# Mutating a minibinder against a gamma-butyrobetaine hydroxylase-like domain

The target was the gamma-butyrobetaine hydroxylase-like N-terminal domain-containing protein.

Target sequence: MSEPMPTLTRLERRQVDLHLTYDDGSEFTVSYDDLRHACPCAKCAPSRNDDETSKSLRRQVEALPPTKPTVRTVGNYALTFDWEDAGCSSGIYRFERLWALANRQDPDGGKPYVHGAW

Starting binder: SLFYLKMKRFFEKLEEWRQLSEKERREILELFKRYASPEGIDEDHEKFQRILEKIATDDRQDLVVNLILRFNLFRKIMENQ

Predicted structure:
């Protein structure tokens, strides 16, 4: 469990998901719906503190038209995605968060959002 | 510099690199030479990406990100030497 996370080396933007390849050869997919539901920004994160609001956020995300986002790196530690639609595109996804999503793990690590606690 | 020469050799082995034209390869290498170091791409990271995106079309946004991801891997390899 203390092994370092593998390094993301390649992504492919598909119509409805990302395909991710890591330097150990592992490959995963993350749907845009899951990615957007897991947005770490200050507007989206509180909605995941509660099951009811989390389900509401997921429905809002699922109602958006399926489009491929633009993708950019943020420093050497994260990616950001822009769908250019009415939904949220403000999230900065640290590579650790992407790894958790790829492995179907809780991107928040079981911890509720606490405003101002960076 | 030795860092740049090793970086260039690393990129030349990549399948993504082989798909580029010679002009694109030269322009991309000049960007990395100007803005990249063992510490990463400098504080103008957003500017670097926008310049790199002008070399590539929408169909190549994956390529732009993937070159940077591969540069991050190259940096990790160099740190272990």
């Amino acid at each position: 469990m203390s092994e370092p996370m593998p390094t993301l080396t390649r992504l492919e933007r598909r119509q409805v998901d990302l395909h991710l390849t890591y330097d150990d050869g592992s490959e995963f997919t993350v749907s845009y719906d899951d990615l957007r539901h897991a947005c770490p920004c200050a507007k989206c994160a509180p909605s995941r503190n509660d099951d009811e609001t989390s389900k509401s956020l997921r429905r809002q995300v699922e109602a958006l038209p399926p489009t491929k986002p633009t993708v950019r790196t943020v420093g050497n530690y994260a990616l950001t995605f822009d769908w250019e639609d009415a939904g949220c595109s403000s999230g900065i996804y640290r590579f650790e968060r992407l790894w958790a999503l790829a492995n179907r793990q809780d991107p928040d690590g079981g911890k509720p959002y606490v405003h101002g606690a960076w | 510099s030795l860092f740049y020469l090793k970086m260039k050799r690393f990129f030349e082995k990549l399948e993504e690199w082989r798909q580029l034209s010679e002009k694109e390869r030269r322009e991309i290498l000049e960007l990395f030479k100007r803005y990249a170091s063992p510490e990463g791409i400098d504080e103008d990271h957003e500017k670097f990406q926008r310049i790199l995106e002008k070399i590539a079309t929408d169909d190549r946004q994956d390529l732009v990100v993937n070159l940077i991801l591969r540069f991050n891997l190259f940096r990790k390899i160099m740190e272990n030497q």

All structures and outcomes here were predicted by a model, and none was tested experimentally.

## Step 1

The binder received aspartate in place of Glu16, which had formed a salt bridge with target Arg10. The score was essentially unchanged, and the starting design remained the parent. Asp16 kept the bridge, suggesting that a shorter acid could serve here, although binder Arg70 lost its contacts with target Thr9.

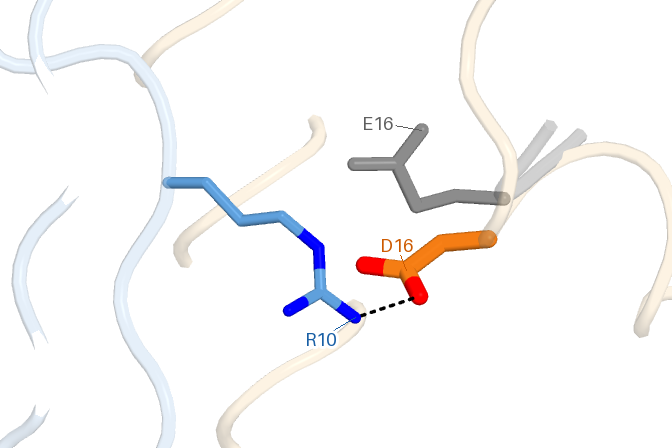
Aspartate (orange) in place of binder Glu16 (gray), with target Arg10 (blue). These views use one predicted model apiece and draw its polar contacts as dashes; the text counts only contacts that most of the models share.

## Step 2

Glutamine went in place of Arg50, which lay near the like charge of target Arg72, and tryptophan in place of Leu69, which packed against target Leu8, Thr9, Arg10 and Phe95. The pair was predicted to diminish binding greatly and was dropped. The binder could no longer be placed reliably. Tryptophan may have been too bulky for the leucine's site, but neither mutation was tested alone.

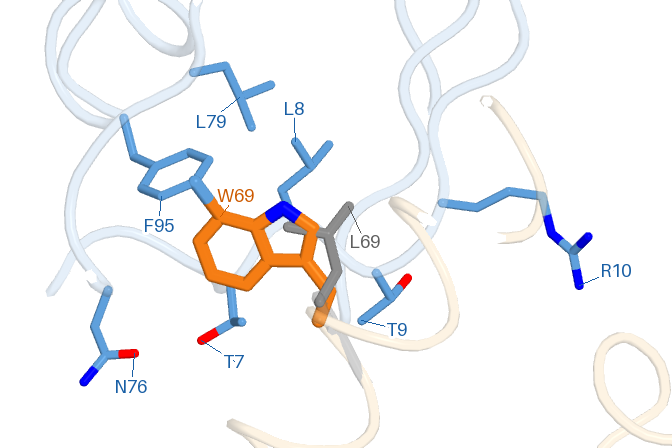
Tryptophan in place of binder Leu69, with target residues including Leu8, Thr9, Arg10 and Phe95.

## Step 3

This step put methionine in place of Phe32, which had no stable target contact, and phenylalanine in place of His45, which touched and hydrogen-bonded to target Thr73 and Gly75. Superior by the score, the variant became the parent. Neither new residue engaged the target consistently, and binder Gln49 and Leu73 lost some contacts, so the interface did not explain the gain.

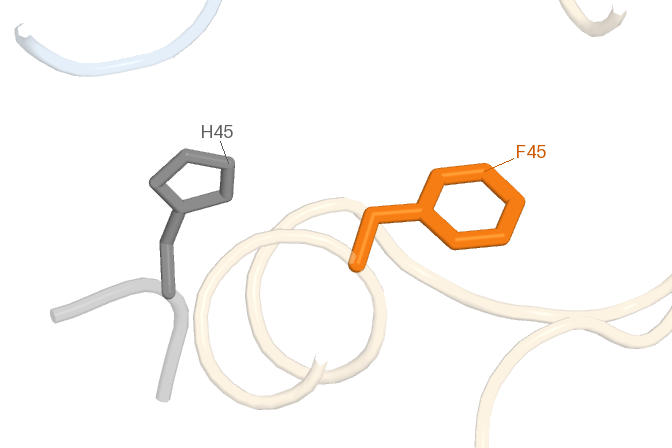
Phenylalanine in place of binder His45, with the old binder overlaid on the new pose.

## Step 4

Aspartate was tried in place of Leu29, which lacked a regular target partner, with lysine in place of Gln49, which grazed target Gly75 and Asn76. Predicted binding hardly moved, and the parent stayed. Lys49 lay against target Thr73 and hydrogen-bonded to the backbones of Thr73 and Gly75, yet the pair showed no net benefit.

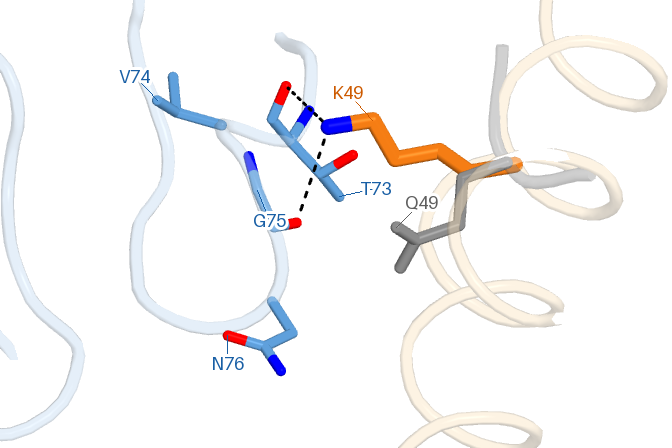
Lysine in place of binder Gln49, with target Thr73 through Asn76.

## Step 5

The mutations were tyrosine in place of Phe3, which made no lasting target contact, and leucine in place of Arg70. That arginine had touched target Thr9 and hydrogen-bonded to its backbone, close to the positive charge of target Arg10. Together they were predicted to boost binding, and both were carried forward. Leu70 rested against target Thr9, binder Glu16 gained packing with target Arg10, and Tyr3 found no partner. Relief of charge repulsion was one possibility, but the leucine's effect was not isolated, and a positive charge here need not always be costly.

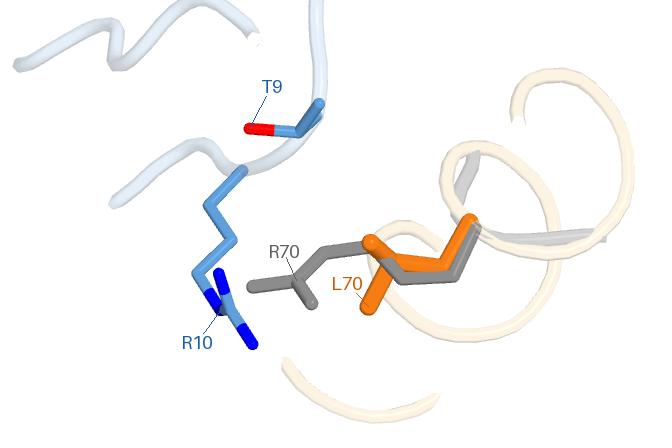
Leucine in place of binder Arg70, with target Thr9 and Arg10.

## Step 6

Isoleucine went in place of Leu70, which lay against target Thr9, and glutamine in place of Asn72, which brushed target Asn76. The result was far inferior by the score and was discarded. Gln72 packed with target Asn76 and hydrogen-bonded to the Gly75 backbone, but Ile70 scarcely reached Thr9. Other losses included binder Leu69's packing with target Arg10, suggesting that the helix bearing both mutations sat less snugly.

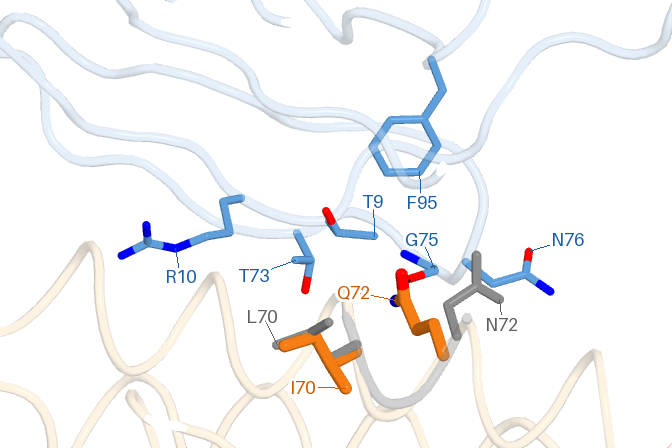
Glutamine in place of binder Asn72 and isoleucine in place of Leu70, with target residues including Thr9, Gly75 and Asn76.

## Step 7

Isoleucine in place of Leu70 was next paired with lysine in place of Asn72, again altering the neighbors of target Thr9 and Asn76. This combination was predicted to diminish binding, so the parent stood. Ile70 packed against target Thr9 and Arg10, while Lys72 touched target Asn76 and bonded to its backbone. However, binder Phe45, Glu53 and Asp58 lost contacts with target Gly75, Arg72 and Arg13, respectively, which may have outweighed the local gains.

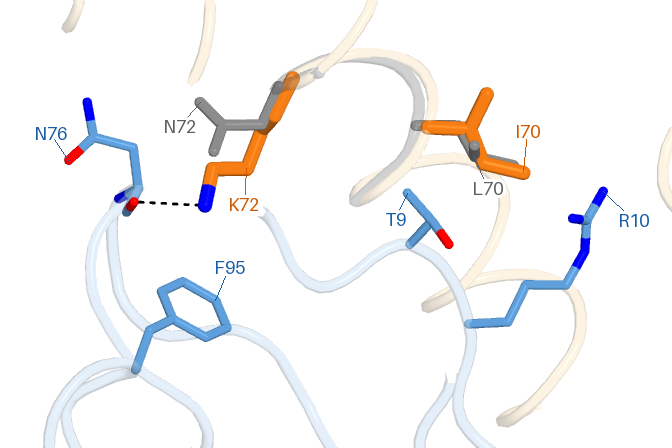
Isoleucine in place of binder Leu70 and lysine in place of Asn72, with target Thr9, Arg10, Asn76 and Phe95.

## Step 8

The binder received glutamate in place of Asn66, which touched target Arg10 and hydrogen-bonded to the Leu11 backbone, and isoleucine in place of Leu69, which nestled among target Leu8, Thr9, Arg10 and Phe95. By the score the variant was greatly inferior, and it was rejected. No trustworthy bound arrangement emerged. Glutamate's carboxylate cannot donate a hydrogen bond as an amide can, and isoleucine branches closer to the backbone than leucine; either could have spoiled the fit.

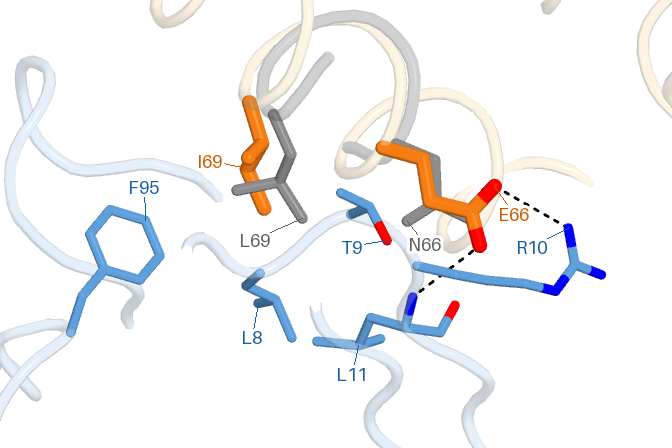
Isoleucine in place of binder Leu69 and glutamate in place of Asn66, with target Leu8 through Leu11 and Phe95.

## Step 9

Histidine returned in place of Phe45, which by now rested on target Gly75 and Asn76, and lysine went in place of Leu70, beside target Thr9. The variant scored about level with the parent, which was retained. His45 made no persistent contact, while Lys70 touched Thr9 and hydrogen-bonded to its backbone. Unless the mutations offset each other, neither position strictly needed a hydrophobic residue, which weakened the repulsion explanation for step 5.

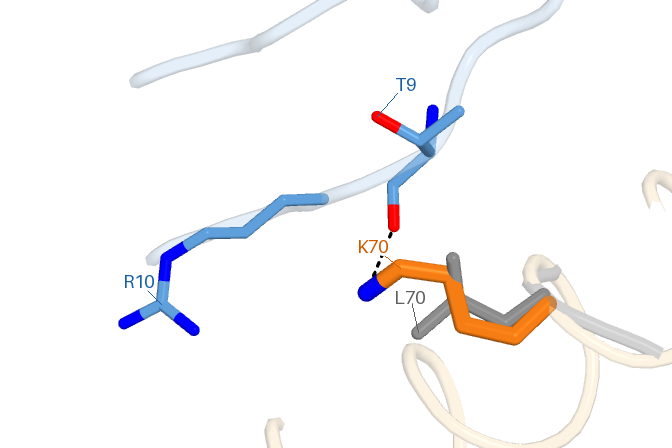
Lysine in place of binder Leu70, with target Thr9 and Arg10.

## Step 10

Leucine was tried in place of Glu16, the salt-bridge partner of target Arg10, with glycine in place of Gln49, which now hydrogen-bonded to target Thr73 and the Gly75 backbone. The pair proved inferior by the score and was not kept. Neither new residue held on to the target, and binder Asp62 and Val65 lost packing with target Leu11. The missing polar contacts were a plausible cause, as was glycine's tendency to loosen a helix.

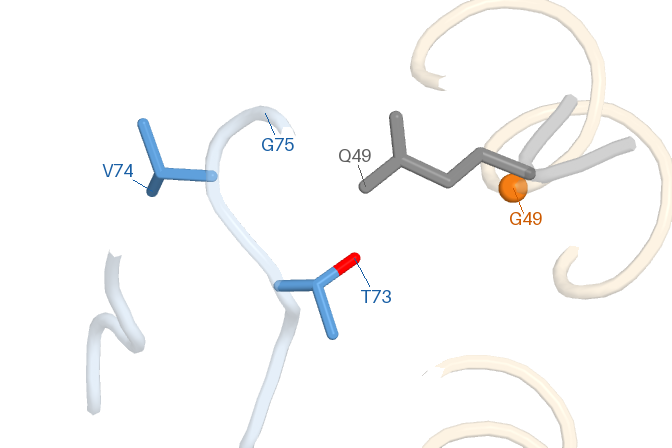
Glycine in place of binder Gln49, with target Thr73, Val74 and Gly75.

## Step 11

The sole mutation was threonine in place of Asn66, which contacted target Arg10 and the Leu11 backbone. It was predicted to diminish binding, and asparagine stayed. Thr66 preserved both the packing and the hydrogen bond, leaving the decline unexplained by contacts. Perhaps its branched side chain suited the local geometry less well.

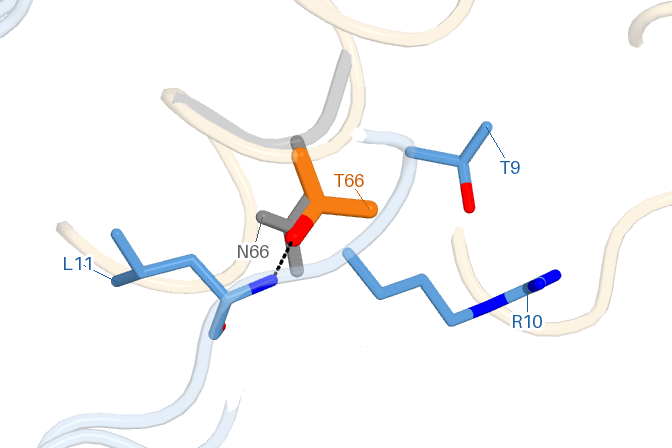
Threonine in place of binder Asn66, with target Thr9, Arg10 and Leu11.

## Step 12

Aspartate went in place of Glu53, which formed a salt bridge with target Arg72, and asparagine in place of Asp62. The latter had packed against target Leu11, Glu12 and Arg13, holding Arg13 through both a salt bridge and a hydrogen bond to its backbone. Far inferior by the score, the variant was set aside. Asp53 kept its bridge, whereas Asn62 retained only the backbone bond and the Glu12 contact. Suspicion therefore fell on the charge removed at position 62.

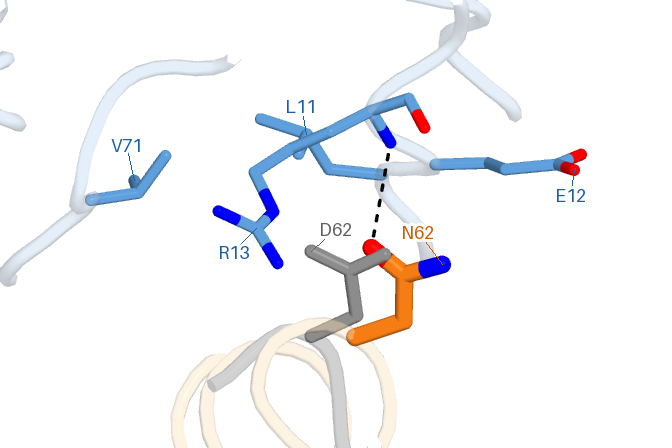
Asparagine in place of binder Asp62, with target Leu11, Glu12, Arg13 and Val71.

## Step 13

This step put serine in place of Glu16, which both packed and paired charges with target Arg10. The mutation was predicted to diminish binding sharply, and the parent remained. Ser16 had no stable target contact, and binder Asp62, Val65 and Leu69 lost packing with target Leu11 or Arg10. Since aspartate had been tolerated and the leucine variant had also declined, position 16 appeared to need a negative charge.

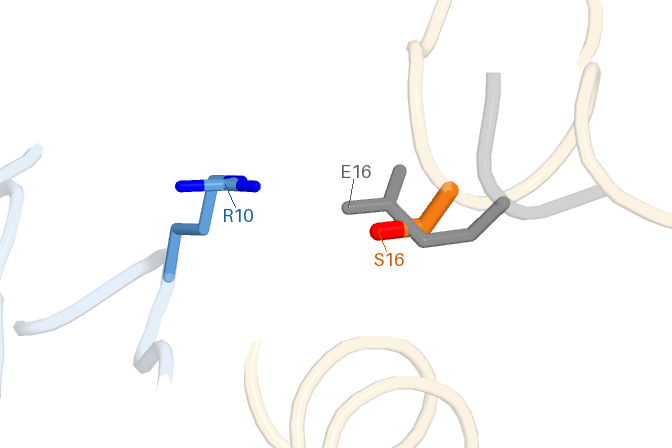
Serine in place of binder Glu16, with target Arg10.

## Step 14

The binder received leucine in place of Asp44, a helix residue with no consistent target contact. This variant was superior by the score and became the parent. Leu44 did not engage the target either; elsewhere, binder Val65 gained packing with target Arg72, while binder Glu53 lost its bridge to that arginine. The benefit was probably indirect, perhaps because leucine favors helices more than aspartate does.

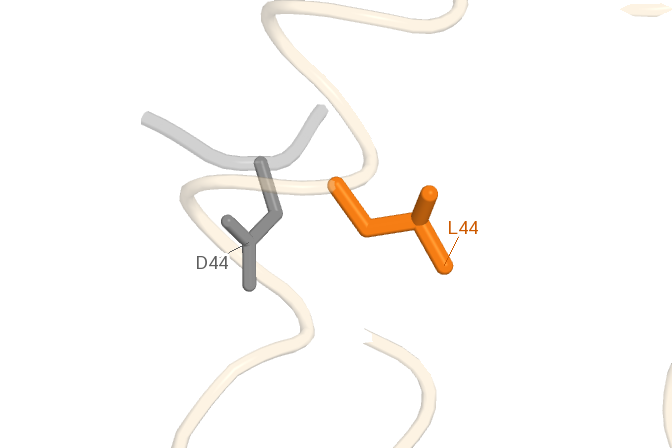
Leucine in place of binder Asp44, with no target residue near enough to show.

## Step 15

Asparagine in place of Asp62, the residue lying against target Leu11, Glu12 and Arg13, was now tested alone. It was predicted to diminish binding greatly and was dropped. Asn62 kept the hydrogen bond to the Arg13 backbone but lost the salt bridge, and binder Gln61 lost its own bond to that arginine. Because asparagine and aspartate are nearly the same size, the result pointed to charge.

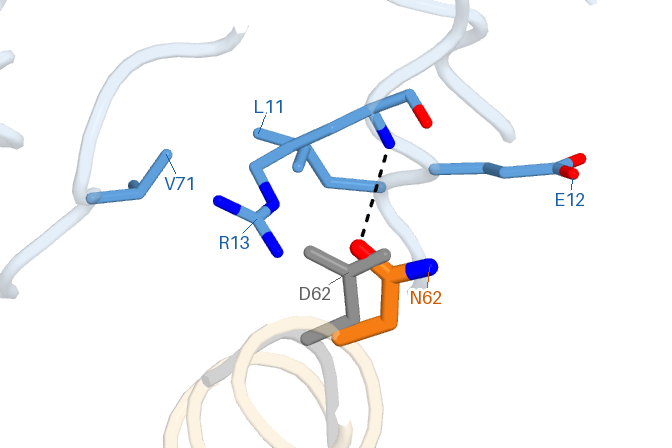
Asparagine in place of binder Asp62, beside target Leu11, Glu12, Arg13 and Val71.

## Step 16

Glutamine went in place of Glu53, now only skimming target Thr73, and tyrosine in place of Asp62, the partner of target Arg13. The score rated this pair far inferior, leaving the parent unchanged. Gln53 had no lasting contact, Tyr62 merely grazed target Leu11, and binder Val65 lost much of its packing. A large neutral ring probably could not substitute for the compact acid.

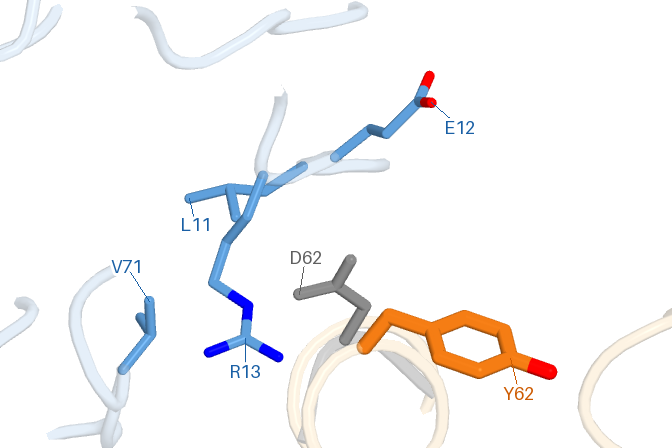
Tyrosine in place of binder Asp62, with target Leu11, Glu12, Arg13 and Val71.

## Step 17

The mutations were glutamate in place of Lys23, which had no regular target partner, and lysine in place of Gln49, which hydrogen-bonded to target Thr73 and Gly75. Predicted binding was about the same, and neither was adopted. Glu23 made no stable contact, and Lys49 only brushed those two target residues, suggesting that the glutamine's hydrogen bonds were dispensable.

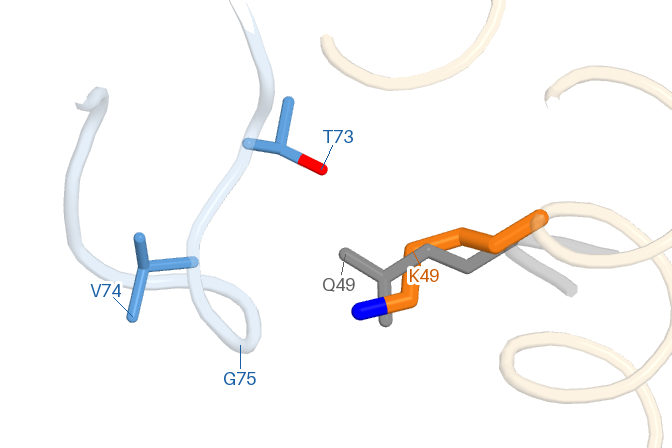
Lysine in place of binder Gln49, with target Thr73, Val74 and Gly75.

## What the predictions favored

The best design came from step 14 and was far superior to the start by the score. It carried tyrosine in place of Phe3, methionine in place of Phe32, leucine in place of Asp44, phenylalanine in place of His45 and leucine in place of Arg70.

Final binder: SLYYLKMKRFFEKLEEWRQLSEKERREILELMKRYASPEGIDELFEKFQRILEKIATDDRQDLVVNLILLFNLFRKIMENQ

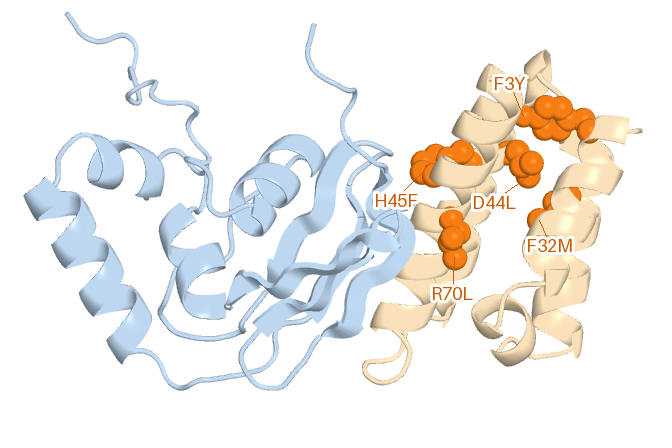
The final complex, with the target pale blue, the binder pale orange and the mutated side chains as orange spheres.

One binder helix carried most of the modelled interface. Its Val65, Ile68, Leu69 and Leu73 supplied nonpolar packing against the target strands Thr7 to Arg13 and Thr70 to Thr73. At either end, binder Gln61 hydrogen-bonded to target Arg13 and Val71, and binder Lys76 engaged target Thr7 and Asp23.

Most clearly, the predictions favored two binder acids facing target arginines: glutamate or aspartate at 16 for Arg10, and aspartate at 62 for Arg13. They also favored keeping binder Asn66 and, on evidence from paired mutations only, Leu69. Leucine was preferred to aspartate at 44, despite making no direct contact. Binder positions 45, 49 and 70 seemed more permissive, accepting phenylalanine or histidine, glutamine or lysine, and leucine or lysine, respectively.

The predictions argued against neutral residues at binder positions 16 and 62 and against threonine at 66. Less certainly, because these came in pairs, they disfavored glycine at 49, glutamate at 66, tryptophan or isoleucine at 69, and isoleucine at 70 combined with a longer side chain at 72.